Residue replacements in a minibinder against PyrR

The target is the bifunctional protein PyrR from Bacillota.

Target sequence: MQKIKAEIMDEKGMCRATARISYEIVERNHGTANVCIIGIRRRGAVIAARIAEKLADIEGAPVSTGFLDITLYRDDLDAKDGPARAPLGSDIPFEVTGRRVVLVDDVLFTGRSVRAAIDAIMDRGRPERVQLAVLIDRGHRELPISPDFVGKNVPTSQNETVAVRVTEFDGENRVVICENGGKA

Starting binder sequence: QHKAFSEYIYELIEKKGLEEEFIKAKDNGTFEEVAEKLELDEERRKMFLAWAKVFVRRYIKKLQQ

Co-folded model of the target and the binder:
């Protein structure tokens, strides 16, 4: 059972953070002409889609956007147990070679999911660079991985988690800290 | 080879004859109705709704080629 301990962002706060990250992406890359956006399933893919729509509004043109399922790149031996009828792990209908990839996740924690995502991207090609955008950086890194774009830095204790809730999966838009007495 | 999620969605839209409704869904606010008619399971529905606007833009561009 997770108990909500605090609210980090309401819906407007998430929209403002998403918009700011989007403008920072344009600024740091000098536009979006060579940029592609790849979100990590599940909620990172939702955040990626929202960034992509904002980038299209800012730049007046769509940006190459996709999402990645990292199940096959984790240390988890259960990857073969994925649903046989789901043709749906990833959707990246563009080449990453020579592109500026912006990898998107909802929460940065240990960095292990990001490492797995980078492995998956490198199997597809050789990007010019990979940048990292996260809505929340909660600390507790176990790898030398830093985000290039951050919605909010929220240092947490070991017994706290950050939950990014999105309408598509959770019926609401908000970011909360939960006290993690156990797994949900 | 694994089919991309968007290609699965486009094939299903065409199989069920939902092309015009899908293309108009952003303007009409009807993506949830399209998802229901596609009869997607819960996980696929959530991903479809998250990506629907992007998928429509890609689909329209694909038709122009």
């Amino acid at each position: 059972m997770q108990k909500i301990k605090a609210e980090i962002m309401d819906e407007k706060g998430m929209c403002r953070a998403t918009a700011r990250i989007s403008y920072e992406i344009v600024e740091r890359n000098h536009g979006t002409a060579n940029v592609c956006i790849i979100g990590i399933r599940r909620r990172g893919a939702v955040i990626a889609a929202r960034i992509a729509e904002k980038l299209a509004d800012i730049e007046g043109a769509p940006v190459s956007t996709g999402f990645l399922d990292i199940t096959l790149y984790r240390d988890d031996l259960d990857a073969k147990d994925g649903p046989a009828r789901a043709p749906l792990g990833s959707d990246i209908p563009f080449e990453v070679t020579g592109r500026r990839v912006v990898l998107v996740d909802d929460v940065l924690f240990t960095g292990r999911s990001v490492r797995a995502a980078i492995d998956a991207i490198m199997d597809r090609g050789r990007p010019e660079r990979v940048q990292l955008a996260v809505l929340i950086d909660r600390g507790h890194r176990e790898l030398p991985i830093s985000p290039d774009f951050v919605g909010k830095n929220v240092p947490t204790s070991q017994n706290e988690t950050v939950a990014v809730r999105v309408t598509e999966f959770d019926g609401e838009n908000r970011v909360v800290i939960c006290e993690n007495g156990g797994k949900a | 080879q694994h089919k991309a999620f968007s290609e699965y969605i486009y094939e299903l839209i065409e199989k069920k004859g939902l092309e015009e409704e899908f293309i108009k869904a952003k303007d009409n606010g009807t993506f949830e109705e399209v998802a229901e008619k596609l009869e997607l399971d819960e996980e696929r529905r959530k991903m479809f709704l998250a990506w629907a606007k992007v998928f429509v833009r890609r689909y329209i561009k694909k038709l122009q080629q």

All structures and binding outcomes here come from computational prediction, and none has been measured in an experiment.

The binder is first altered by V54I, and its predicted grip on the target tightens. V54, in the binder's fourth helix, has no lasting contact, whereas isoleucine reaches A49 on a target helix. The extra carbon likely adds hydrophobic packing, although binder Y8 loses touch with target L88. This variant becomes the template, the design that further replacements build on.

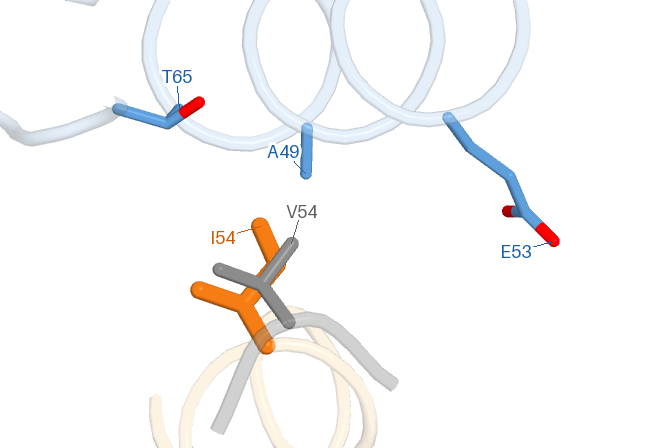
V54I beside target A49, E53 and T65, with the old side chain gray, the new one orange and target residues blue. These views use one predicted model apiece and draw its polar contacts as dashes; some don't hold up in repeat predictions, and the text doesn't count them.

For this binder, W51N is predicted to hinder binding severely. W51, in the same helix, lies against target A49 and the strand residues T65, G66 and F67, and hydrogen-bonds to the backbone of A45. With asparagine, no reliable bound arrangement emerges. A small polar side chain presumably cannot cover this largely nonpolar patch, and W51 stays.

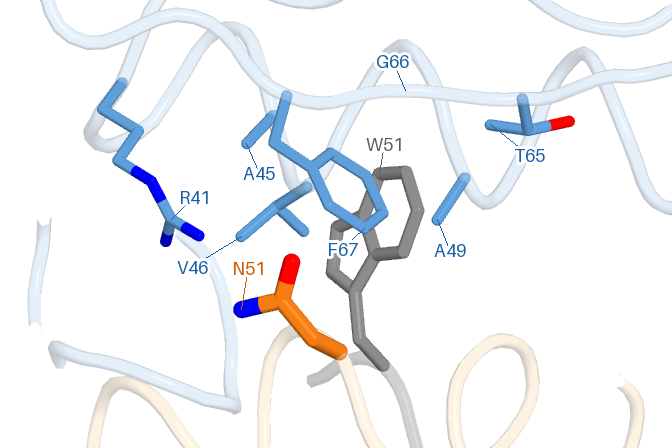
W51N with target R41, A45, V46, A49, T65, G66 and F67.

For the F5Y variant, modelled binding persists about unchanged. In the binder's first helix, either ring rests on target F67, and the backbone hydrogen bond to target S90 survives. Tyrosine also touches target L88 and D91, without evident benefit, so the template keeps F5.

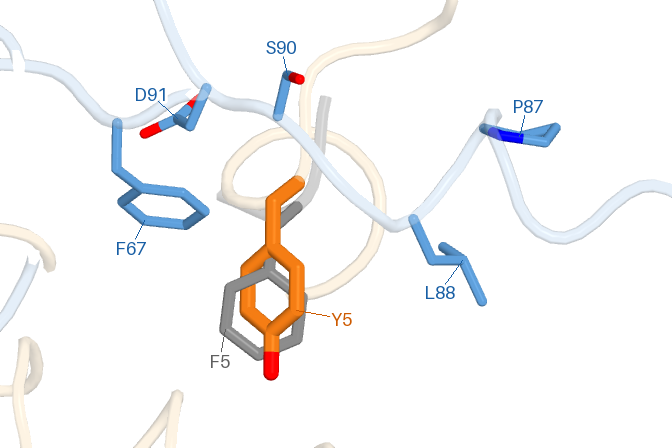
F5Y with target F67, P87, L88, S90 and D91.

With S6H+R44I+W51K, predicted affinity relative to the template falls steeply. Binder S6 normally hydrogen-bonds to target D91, R44 only grazes the target loop at A86 to L88, and W51 covers the nonpolar patch. The variant has no dependable placement and is dropped. Given W51N, lysine at 51 is a plausible cause, but the other replacements may contribute.

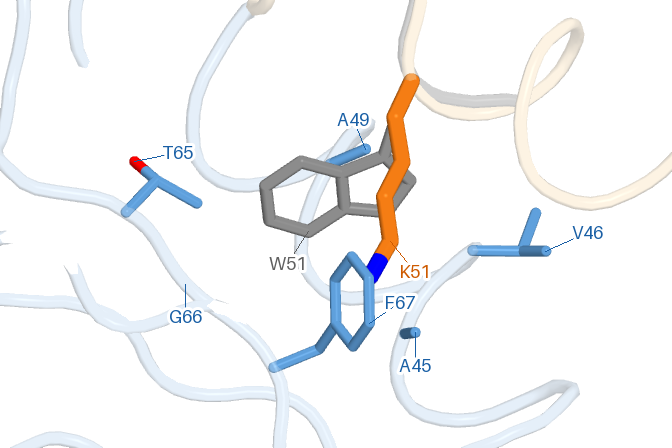
W51K, with the variant laid onto the template's pose, near target A45, V46, A49, T65, G66 and F67.

Predicted affinity after S6R+K46Y+M47H is greatly reduced. Besides the S6 bonds to target D91, this disturbs binder K46, which touches target F169 and hydrogen-bonds to its backbone, and binder M47, which sits against target F67. The complex is too uncertain to show new contacts or single out a cause, and the template stands.

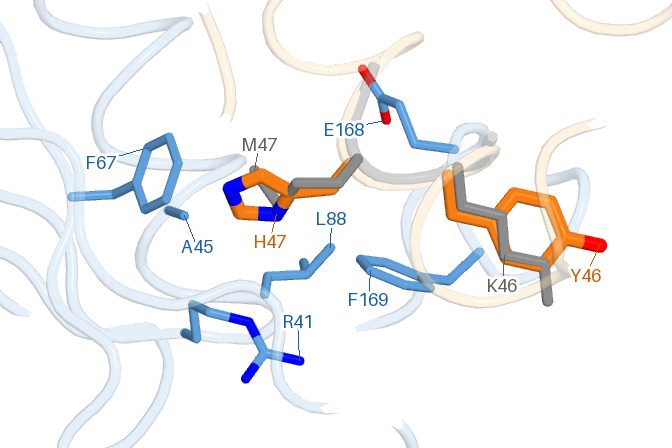
M47H and K46Y with target R41, A45, F67, L88, E168 and F169.

Altering the binder by S6K alone loosens its modelled grip drastically. Lysine might seem a natural partner for the acidic target D91, but no credible complex forms. Serine hydrogen-bonds to D91 through both backbone and side chain, a close fit that a long side chain probably cannot reproduce. S6 stays, and its loss could also account for the previous two results.

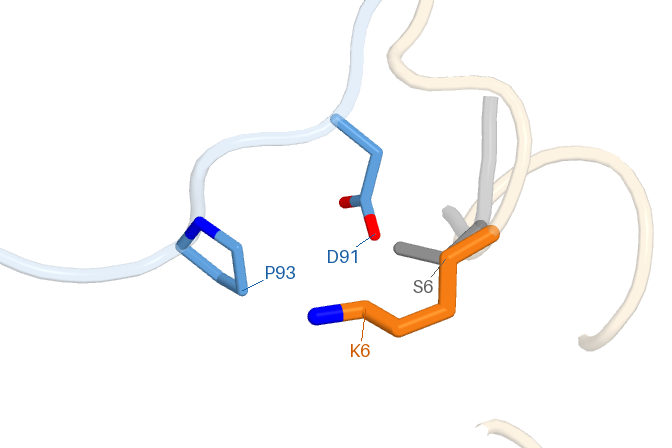
S6K with target D91 and P93.

A4S+E43R+R44F is expected to hinder binding greatly. Binder position 4 still touches target D91, but E43 gives up its salt bridge to target R42, and the new arginine lies against target L72 instead. Binder F44 meets target A84 and P87, while F5 loses its backbone bond to target S90. Putting a positive charge near R42 may be the problem, though it is not tested alone. The variant is set aside.

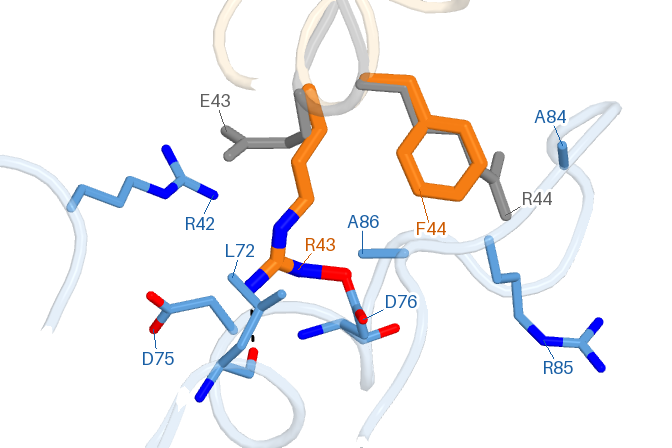
E43R and R44F, with the old binder laid onto the new pose, near target R42, L72, D75, D76, A84, R85 and A86.

For the W51F variant, computed binding improves. Phenylalanine cannot make tryptophan's hydrogen bond to target A45, but it nestles against A45, A49, T65, G66 and F67. Elsewhere, binder F5 gains packing and a backbone hydrogen bond with target D91, and binder M47 reaches target F169. The patch seems to need a nonpolar ring more than a hydrogen bond, and the smaller ring may let the binder settle better. This is the new template.

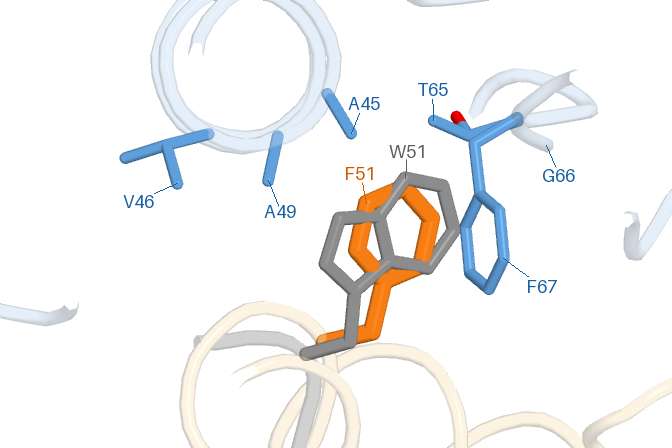
W51F with target A45, V46, A49, T65, G66 and F67.

With A4D+S6I+I54H, expected affinity falls far below the template's. No trustworthy pose remains, and each replacement is chemically suspect. Aspartate puts a negative charge beside target D91, isoleucine removes the serine hydroxyl that bonds to it, and histidine brings polarity where I54 meets target A49 and T65. Their effects cannot be separated, and none is kept.

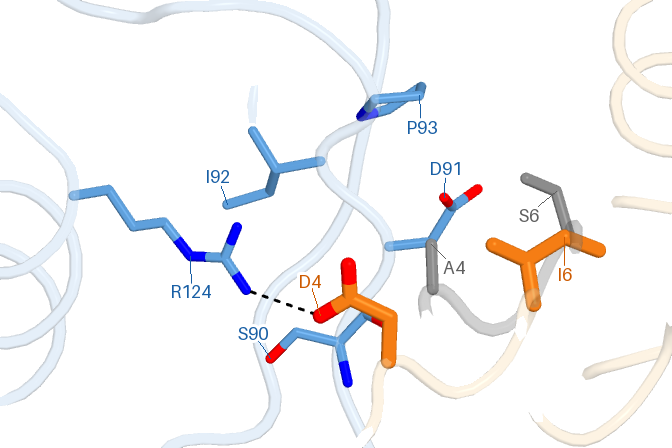
A4D and S6I with target S90, D91, I92, P93 and R124.

Predicted affinity after A4L+K46A+K61E is improved. In the binder's opening loop, leucine keeps alanine's contact with target D91 and extends to P93. Binder A46 gives up lysine's hydrogen bond but fits against target E168 and F169, and position 61 has no stable contact before or after. Binder M47 and A50 pick up target A45 and V46 respectively, while F5 loses its packing on target D91. Closer nonpolar packing may explain the gain, but no single replacement can be credited. All three enter the template.

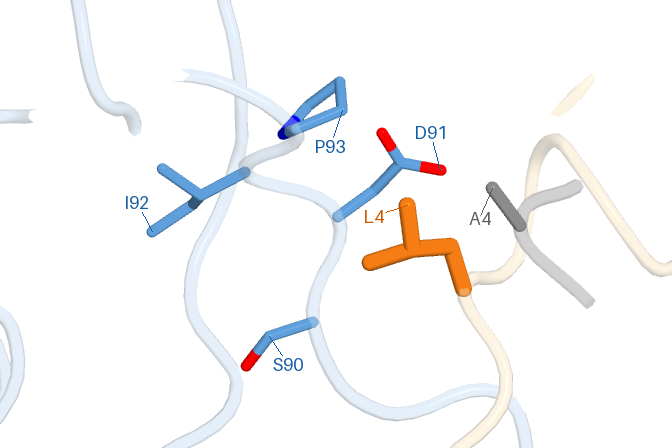
A4L with target S90, D91, I92 and P93.

The binder is next altered by A46I, which loosens its predicted grip sharply. Isoleucine still touches target E168 and F169, but binder E43 loses its packing on target R42, and binder A50 loses target E168. Since the longer lysine was tolerated, size alone is an unlikely explanation. Branching close to the backbone may instead wedge the helix away. A46 stays.

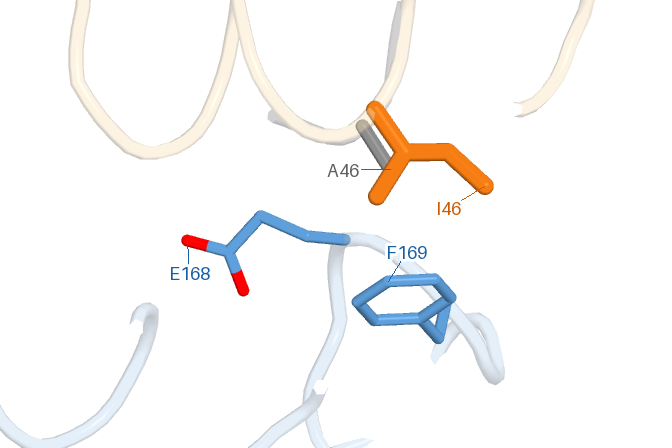
A46I with target E168 and F169.

For this binder, R58N is roughly binding-neutral in the prediction. R58 forms a salt bridge with target D91, hydrogen-bonds to the T65 backbone and leans on P93, whereas asparagine holds no lasting contact. The contacts do not explain why losing them costs so little. The template retains R58.

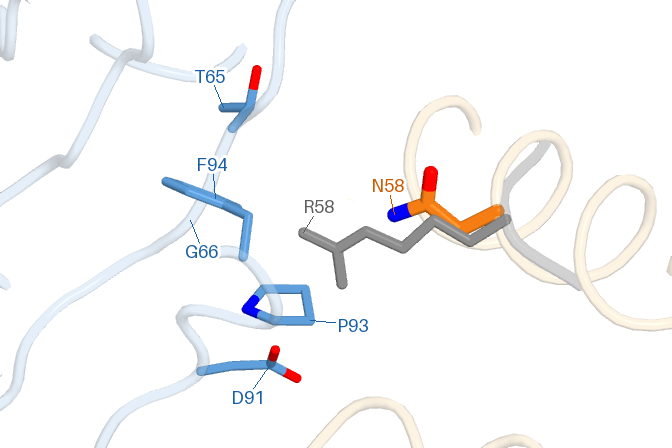
R58N with target T65, G66, D91, P93 and F94.

For the M47E variant, modelled binding deteriorates. Methionine lies among target A45, F67 and F169, while glutamate leaves them to form a salt bridge with target R41. The charge pair apparently does not repay the lost hydrophobic packing, so M47 stays.

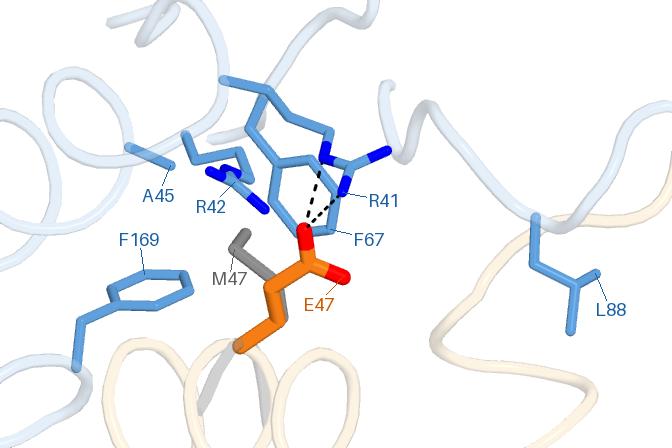
M47E with target R41, R42, A45, F67, L88 and F169.

With E42D+R57E+R58Q, predicted affinity stays about level with the template. Binder position 42 loses a faint contact with target F169, position 57 leaves target P62, and Q58 merely brushes target T65 and P93. Binder K53 gains contact with target E53. Together with R58N, this suggests that these positions contribute little, and the template is unchanged.

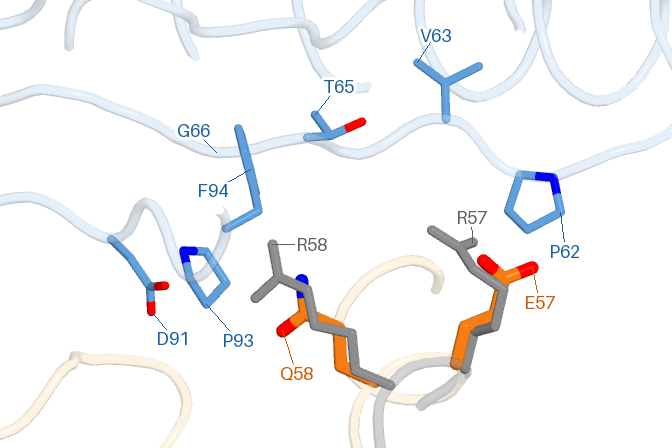
R58Q and R57E with target P62, V63, T65, G66, D91, P93 and F94.

Computed affinity after A46P is essentially unchanged. Proline keeps alanine's contacts with target E168 and F169, while binder F5 regains packing on target D91 and binder E43 loses its packing on target R42. Proline often disrupts helices, but its compact ring may fit here, early in the helix. A46 is retained.

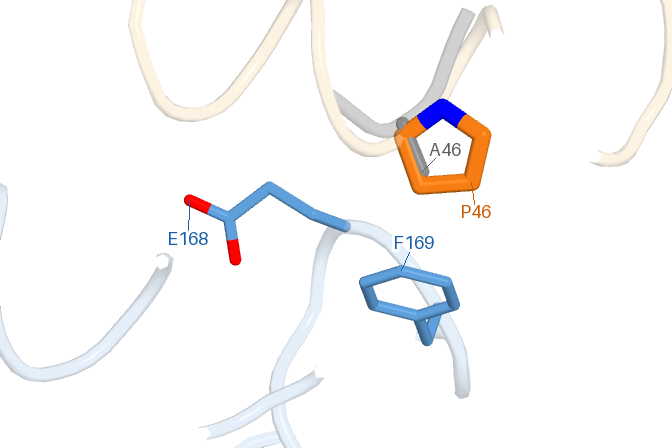
A46P with target E168 and F169.

The best design overall is the starting binder with A4L+K46A+W51F+V54I+K61E. It is predicted to bind far better than the start, with a confidently modelled interface.

Final binder sequence: QHKLFSEYIYELIEKKGLEEEFIKAKDNGTFEEVAEKLELDEERRAMFLAFAKIFVRRYIEKLQQ

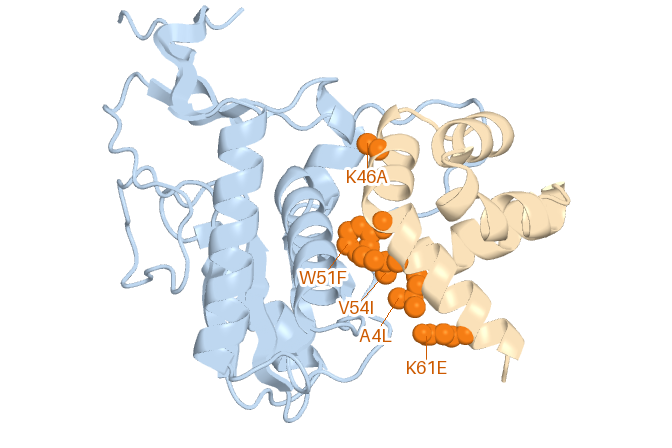
The whole final complex, with the target pale blue, the binder pale orange and side chains that differ from the start as orange spheres.

Against this target, the predictions favor a nonpolar core on the binder's fourth helix. That means phenylalanine at 51 over target A45, A49 and T65 to F67, isoleucine at 54 against A49, and methionine at 47 between A45, F67 and F169. Near the binder's N-terminus, they favor serine at 6 to hydrogen-bond with target D91, and accept phenylalanine or tyrosine at 5. Alanine or proline suits binder position 46, beside target E168 and F169. Leucine at 4 against target P93, and glutamate at 43 paired with target R41 and R42, look useful, though neither is tested alone. Binder positions 42, 57 and 58 appear forgiving.

The predictions argue against a small polar residue at 51, a charge at 47, isoleucine at 46, and lysine, or probably any bulky side chain, at 6. A possible new salt bridge is a poor reason to give up nonpolar packing or the close fit to target D91.